Scientist: The target is a recombinase from Eubacteriales, and the site is a helical surface mixing charged and aromatic residues. Our binder is a nanobody, numbered sequentially rather than by an antibody scheme.

Target: MDNQQVNWANVGLRMVQGLTTVIDAIRQLDAQEASLVMKLLGKTCMRTMKEGVGHQFGIALVETSAQLAMSEKLVVEDVLKIISSIIGRLYFTASSEEEKLLVAQLEDAVRNYQII

Starting nanobody: QVQLVESGGGLVQPGGSLRLSCAASGFSLSSPNVPSVGWFRQAPGQGLEAVAAIIIFDNGAYYADSVKGRFTISRDNSKNTLYLQMNSLRAEDTAVYYCAATLGYGGFSVEYIDYWGQGTLVTVSS

Here is the predicted structure of the unmutated complex.
């Protein structure tokens, strides 16, 4: 198991990679895989970060995964709106420089996935 | 032609109140395509600071710590207007206040805001 001190830049990168996998699953119309990956990402965030915006992000992802599992219609746009709203809430919650860095990385990631 | 037009700024004494309005046109403030609407401010010589926002998916209002308990963001969907009620005003609230909206995906950081109003000046001074 990893015994590294938490590196906030690396945590943000791993979160972005997890979101990429969720988006890819949705594009392949695999709602069960998208829901599973999102849930695992959320649980990992909660385990790695015991408090703060990273923990809150993890909780929100687990909750969203349940919504995805129940959805008969899965559209990338809807998921991006949900993730963007979660990130917007974290923007107002972040208080340390580490938390602000994490939120900034997530904002960049969501912007890069925008579909016209 | 998306436009945001602020009004209601002015000079007020410390402890006073002021209500800002932001009339939106070219889109609906209640649209699911507008994930966030809110207010930013910029004091002289400072960067932009997010003050308050309504985040559509969350269906909630959020505030910077510096204004929590004193300011209230709201909207009137029938008038397509966003409001900021500012109570217990302090000198440090002096700033140009901007209405802002995101119409696509993204956070609430300044570089990701799609539309800005022209700004309205609030001066809190005795």
């Amino acid at each position: 198991m990893d015994n590294q001190q938490v590196n906030w830049a690396n945590v943000g990168l791993r979160m972005v990679q997890g979101l990429t996998t969720v988006i890819d699953a949705i594009r392949q119309l695999d709602a069960q895989e998208a829901s599973l990956v999102m849930k695992l990402l959320g649980k990992t965030c909660m385990r790695t970060m015991k408090e703060g915006v990273g923990h809150q992000f993890g909780i929100a992802l687990v909750e969203t995964s349940a919504q995805l599992a129940m959805s008969e219609k899965l559209v990338v746009e809807d998921v991006l709106k949900i993730i963007s709203s979660i990130i917007g809430r974290l923007y107002f919650t972040a208080s340390s420089e580490e938390e602000k860095l994490l939120v900034a990385q997530l904002e960049d990631a969501v912007r890069n996935y925008q579909i016209i | 032609q998306v436009q945001l037009v602020e009004s209601g700024g002015g000079l007020v004494q410390p402890g006073g109140s002021l209500r800002l309005s932001c009339a939106a046109s070219g889109f609906s403030l209640s649209s699911p395509n507008v994930p966030s609407v809110g207010w930013f401010r910029q004091a002289p010589g400072q960067g932009l600071e997010a003050v308050a926002a309504i985040i559509i998916f969350d269906n909630g209002a959020y505030y910077a710590d510096s204004v929590k308990g004193r300011f209230t963001i709201s909207r009137d969907n029938s008038k397509n207007t966003l409001y900021l009620q500012m109570n217990s005003l302090r000198a440090e609230d002096t700033a140009v206040y901007y209405c802002a909206a995101t119409l696509g995906y993204g956070g609430f950081s300044v570089e990701y805001i799609d539309y800005w109003g022209q700004g309205t000046l609030v001066t809190v001074s005795s």

Colleague: The structures and binding effects here are model predictions, not experimental findings. Each step alters the reference, the best nanobody so far.

Scientist: Take F to Y at position 57 and G to D at 106. F57 rests against target I82 and S85, and G106's backbone hydrogen-bonds to target S84. Is binding stronger or weaker?

Colleague: Much weaker, as predicted. No reliable bound arrangement emerges, so neither substitution can be singled out.

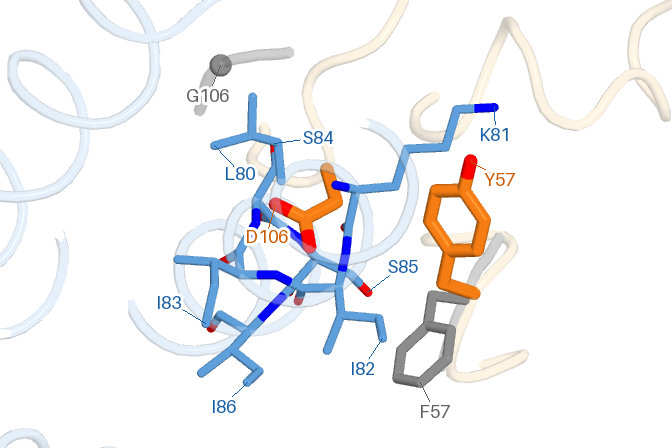
F to Y at 57 and G to D at 106, overlaid on the reference pose near target I82, S84 and S85, with old side chains gray, new ones orange and target residues blue. The close-ups each come from a single predicted structure, whose polar contacts are dashed; some don't hold up in repeat predictions, and the text doesn't count them.

Scientist: Will the target be bound less tightly with F to R at 57 and G to A at 106, the same positions?

Colleague: Yes, far less tightly in the prediction, again without a dependable pose. Losing the ring, the glycine's flexibility or both could be responsible.

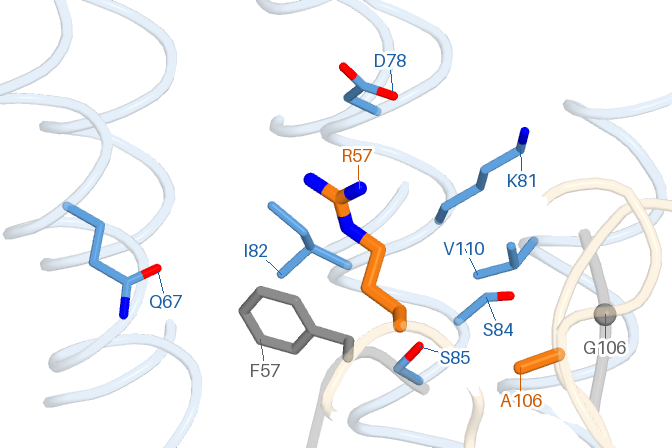
F to R at 57 and G to A at 106, with target K81, I82, S84 and S85.

Scientist: Do E to K at 111 and D to S at 114 cost us anything? Neither CDR3 residue has a steady target contact.

Colleague: No, predicted binding improves, and this becomes the reference. K111 forms a salt bridge with target D108, while S114 stays unengaged. Binder T102 and L103 gain hydrogen bonds to target R111. Better charge matching plausibly helps, though the substitutions come together.

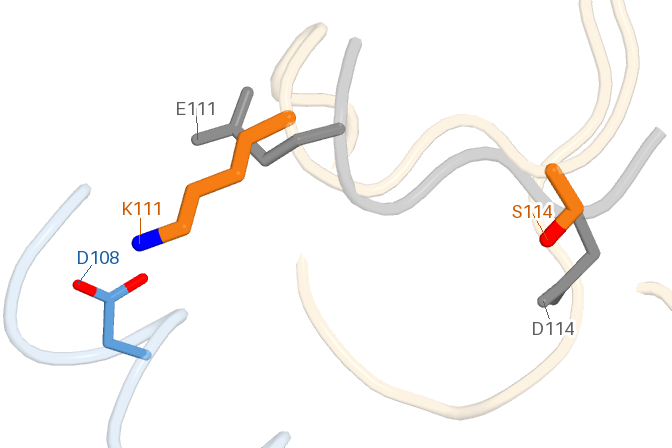
E to K at 111 and D to S at 114, with target D108.

Scientist: How does Y to Q at 105 with S to D at 109 stack up? Y105 touches target E77, L80, K81, S84, R111 and Q114, and S109 hydrogen-bonds to target E107.

Colleague: Far behind on predicted binding, with no trustworthy placement. Glutamine may cover less surface, and aspartate may repel target E107.

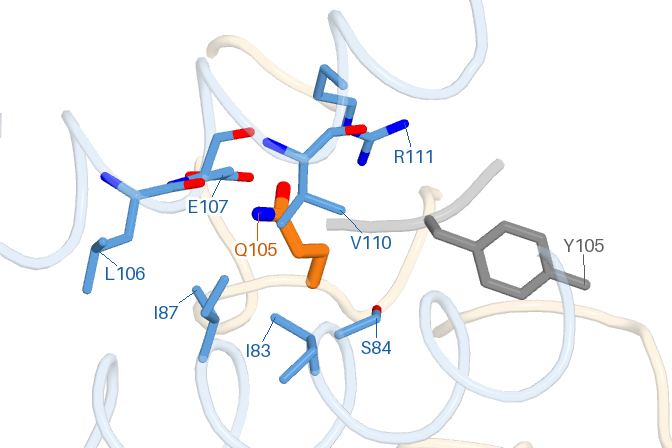
Y to Q at 105, overlaid on the reference pose near target S84, V110 and R111.

Scientist: Would P to H at 35 with Y to W at 112 outcompete the reference? P35, in CDR1, makes no lasting contact. Y112 lies against target E107, D108 and R111, hydrogen-bonding to D108.

Colleague: Plausibly yes; it is predicted to bind better, and both carry forward. H35 touches target S84 and hydrogen-bonds to its backbone, while W112 keeps the target D108 and R111 contacts. Binder P32 gains a backbone bond to target K81, though binder F57 and D58 lose contacts with target S85. An added CDR1 anchor may help, but so may the larger ring.

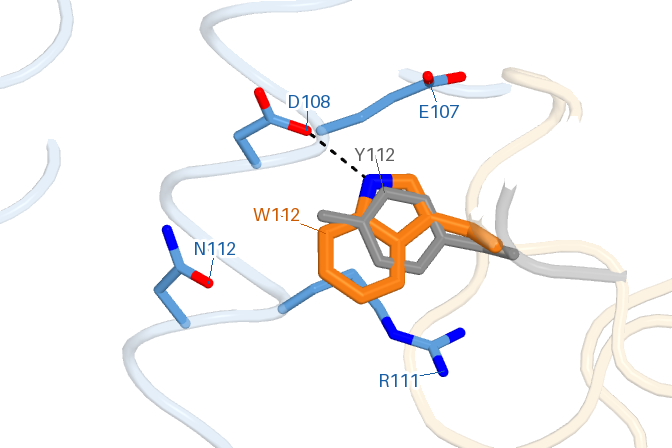
Y to W at 112, with target E107, D108, R111 and N112.

Scientist: Now G to M at 106, whose backbone here bonds to target R111. Stronger or weaker?

Colleague: Predicted binding is much weaker, and the pose is uncertain. The loop may need a backbone shape that glycine adopts most easily.

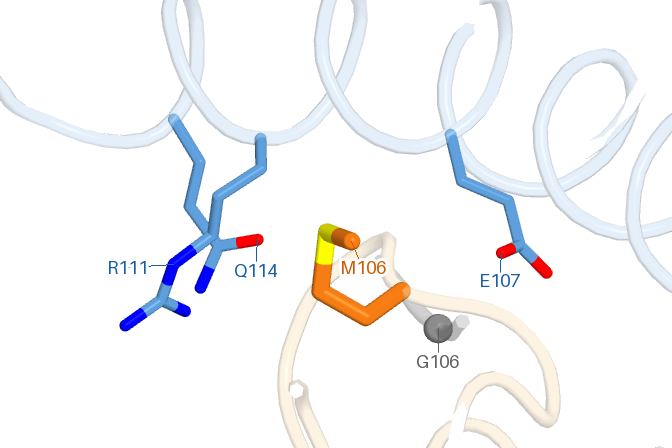
G to M at 106, with target E107, R111 and Q114.

Scientist: Will the target be held less tightly after S to D at 114? That serine has no steady partner.

Colleague: No, more tightly by prediction, making this the reference. The restored aspartate now forms a salt bridge with target R111, and binder T102 and W112 gain hydrogen bonds to that arginine. The negative charge probably helps organize this cluster.

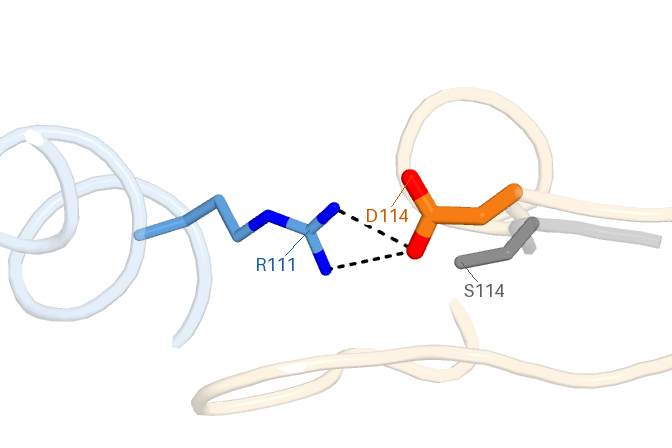
S to D at 114, with target R111.

Scientist: Is there a cost to I to L at 55 with F to G at 108? I55 meets target S85, G88 and R89. F108 covers target G88, Y91 and F92, and its backbone bonds to target E107.

Colleague: Yes, a large predicted loss, without a credible pose. Removing the ring could uncover the aromatic patch, though leucine's different branching may also matter.

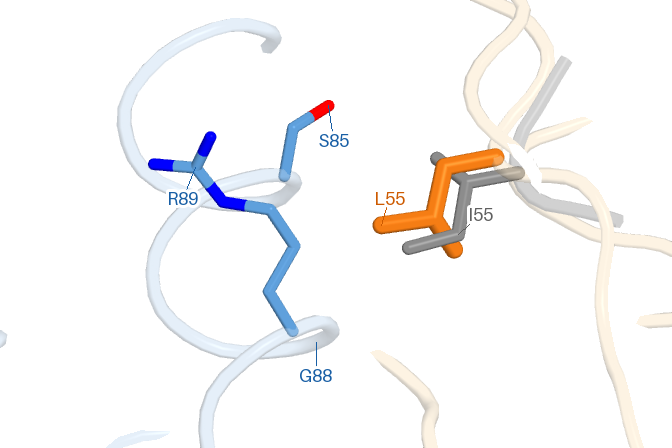
I to L at 55, with target S85, G88 and R89.

Scientist: How does G to R at 107 compare? The glycine only grazes target E107 and R111.

Colleague: Far behind in modelled binding, and it cannot be placed reliably. Such faint contacts don't explain that; perhaps the loop lacks room for arginine.

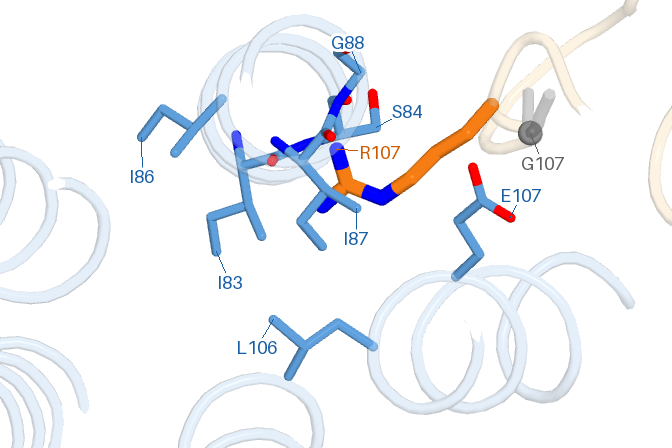
G to R at 107, overlaid on the reference pose near target S84, I87 and E107.

Scientist: Would T to R at 102 outcompete the reference? The threonine hydrogen-bonds to target R111.

Colleague: No, it is expected to lose badly. R102 presses against target R111, suggesting repulsion between positive charges. Binder P32 and H35 also lose hydrogen bonds.

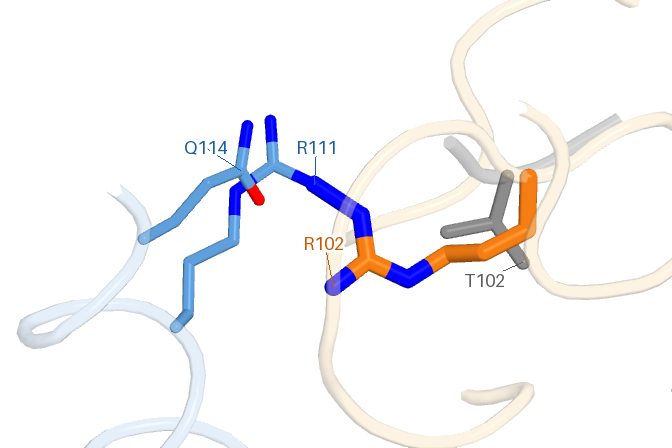
T to R at 102, with target R111 and Q114.

Scientist: Consider H to I at 35 and F to L at 57. H35 bonds to target S84, and F57 now leans on target K81 and I82. Stronger or weaker?

Colleague: Much weaker, as computed. I35 touches target K81, and L57 meets target I82 and S85. Isoleucine's side chain cannot replace histidine's hydrogen bonds, which may contribute alongside the smaller residue at 57.

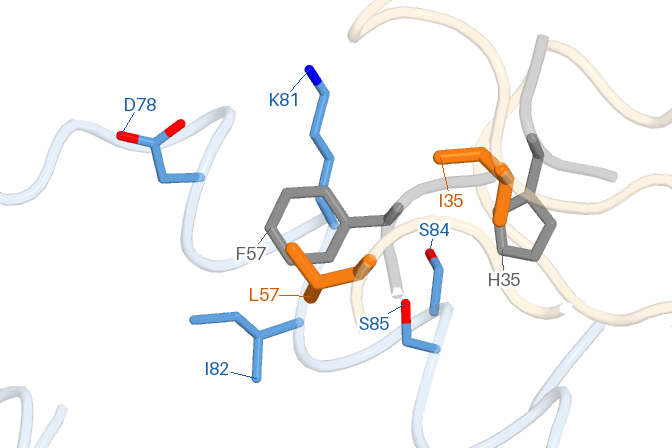
H to I at 35 and F to L at 57, with target K81, I82, S84 and S85.

Scientist: Does the grip loosen after G to I at 106, with its backbone bond to target R111?

Colleague: Yes, the predicted grip is far looser. I106 rests against target R111, but the bonds to that arginine from binder positions 102, 106 and 112 disappear. Added bulk seems to disrupt the network.

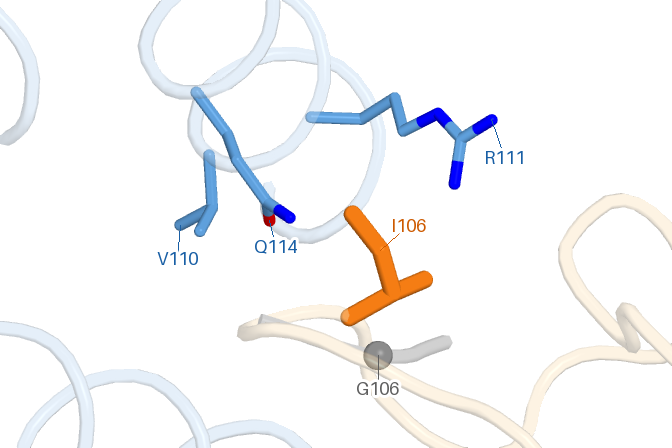
G to I at 106, with target V110, R111 and Q114.

Scientist: Do G to D at 106 and W to G at 112 cost anything? Both old residues bond to target R111, and W112 also to target D108.

Colleague: Yes, much predicted binding is lost, and no convincing complex forms. Constraining the loop and removing tryptophan's broad surface could each hurt.

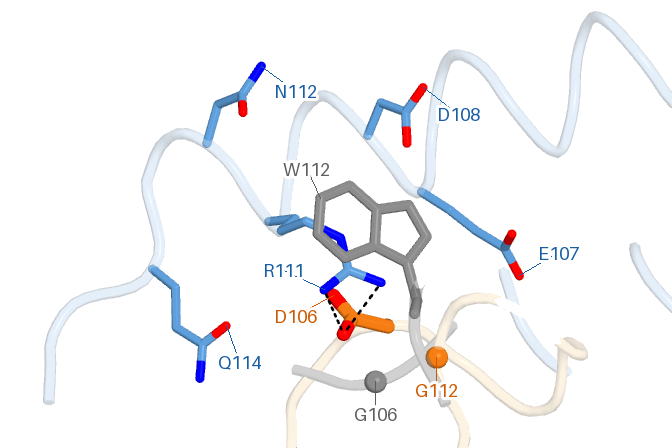
G to D at 106 and W to G at 112, with target E107, D108 and R111.

Scientist: Where does Y to I at 105 with G to W at 106 stand? Y105 now contacts target L80, K81, V110 and Q114, beside G106's bond to target R111.

Colleague: Far behind the reference in predicted binding, with its placement unresolved. That fits a need for glycine, although the lost tyrosine may contribute.

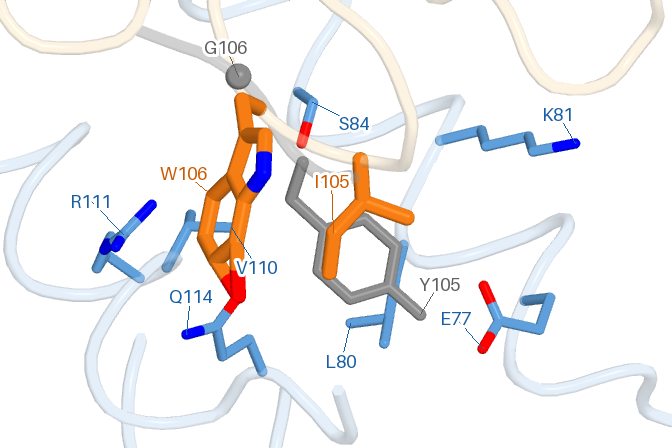
Y to I at 105 and G to W at 106, with target L80, K81, R111 and Q114.

Scientist: Would D to Q at 58 with F to L at 108 beat the reference? D58 forms a salt bridge with target R89, and F108 covers target G88, Y91 and F92.

Colleague: No, it is predicted to lose heavily. Q58 hydrogen-bonds to target R89 and touches target S85, while L108 keeps phenylalanine's partners. Similar contacts may be worth less without the charge pair or the ring.

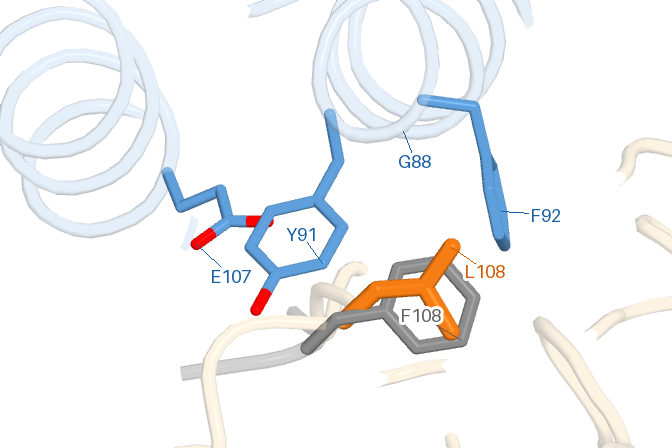
F to L at 108, with target G88, Y91, F92 and E107.

Scientist: Take G to H at 107, lightly touching target E107 and R111, and F to S at 108, on that aromatic patch. Stronger or weaker?

Colleague: Much weaker by prediction, with no pose to trust. Histidine may crowd the loop, and serine offers little nonpolar surface.

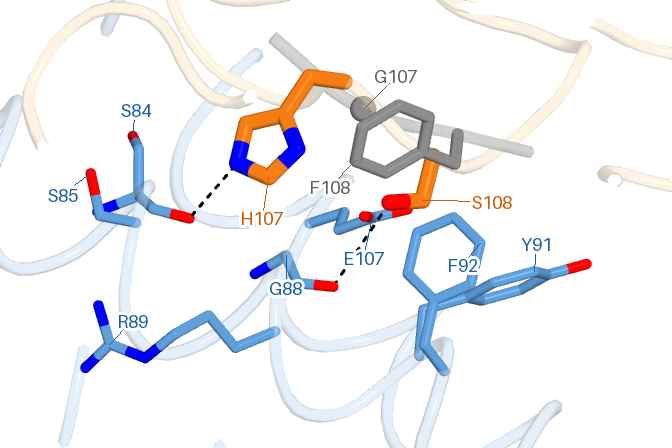
G to H at 107 and F to S at 108, with target G88, Y91, F92 and E107.

Scientist: Is binding less tight after F to G at 108 and W to Y at 112? Those rings meet the aromatic patch and target D108 and R111, respectively.

Colleague: Yes, far less tight as modelled. G108 keeps the backbone bond to target E107 but leaves the patch, while Y112 contacts target E107, D108 and R111. The missing phenyl ring is a likely cause, though it isn't isolated.

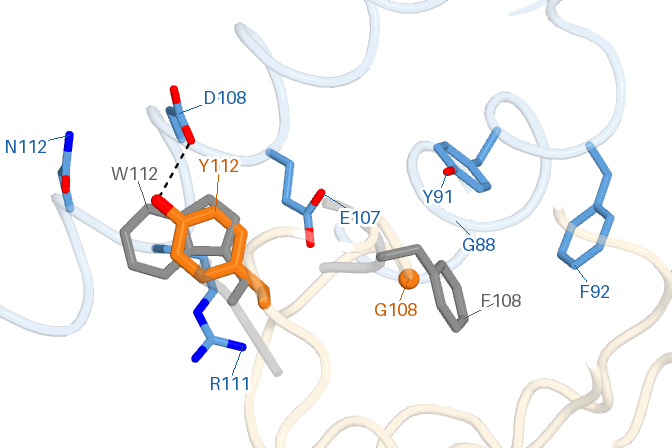
F to G at 108 and W to Y at 112, with target Y91, F92, D108 and R111.

Scientist: Which design is best overall?

Colleague: The one carrying P to H at 35, E to K at 111 and Y to W at 112, with aspartate back at 114. Its predicted binding is far better than the starting design's, and its modelled interface is moderately confident.

Its sequence: QVQLVESGGGLVQPGGSLRLSCAASGFSLSSPNVHSVGWFRQAPGQGLEAVAAIIIFDNGAYYADSVKGRFTISRDNSKNTLYLQMNSLRAEDTAVYYCAATLGYGGFSVKWIDYWGQGTLVTVSS

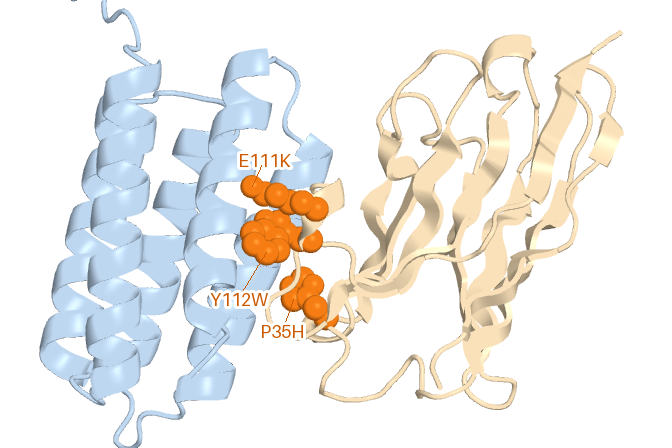
The final complex, with the target pale blue, the binder pale orange and side chains that differ from the start as orange spheres.

Scientist: What does this target want from a binder?

Colleague: The predictions favor complementary charges: binder K111 for target D108, binder D114 for target R111, and probably binder D58 for target R89. They favor aromatic binder residues at 57, 105, 108 and 112, with F108 covering target Y91 and F92. They also favor hydrogen-bonding side chains, binder H35 for target S84 and binder T102 for target R111. Many of these preferences rest on paired substitutions, so individual contributions remain uncertain.

The predictions argue against a positive charge at binder position 102, against shrinking the aromatic residues, and against replacing binder G106 or G107, where the loop seems to need no side chain at all.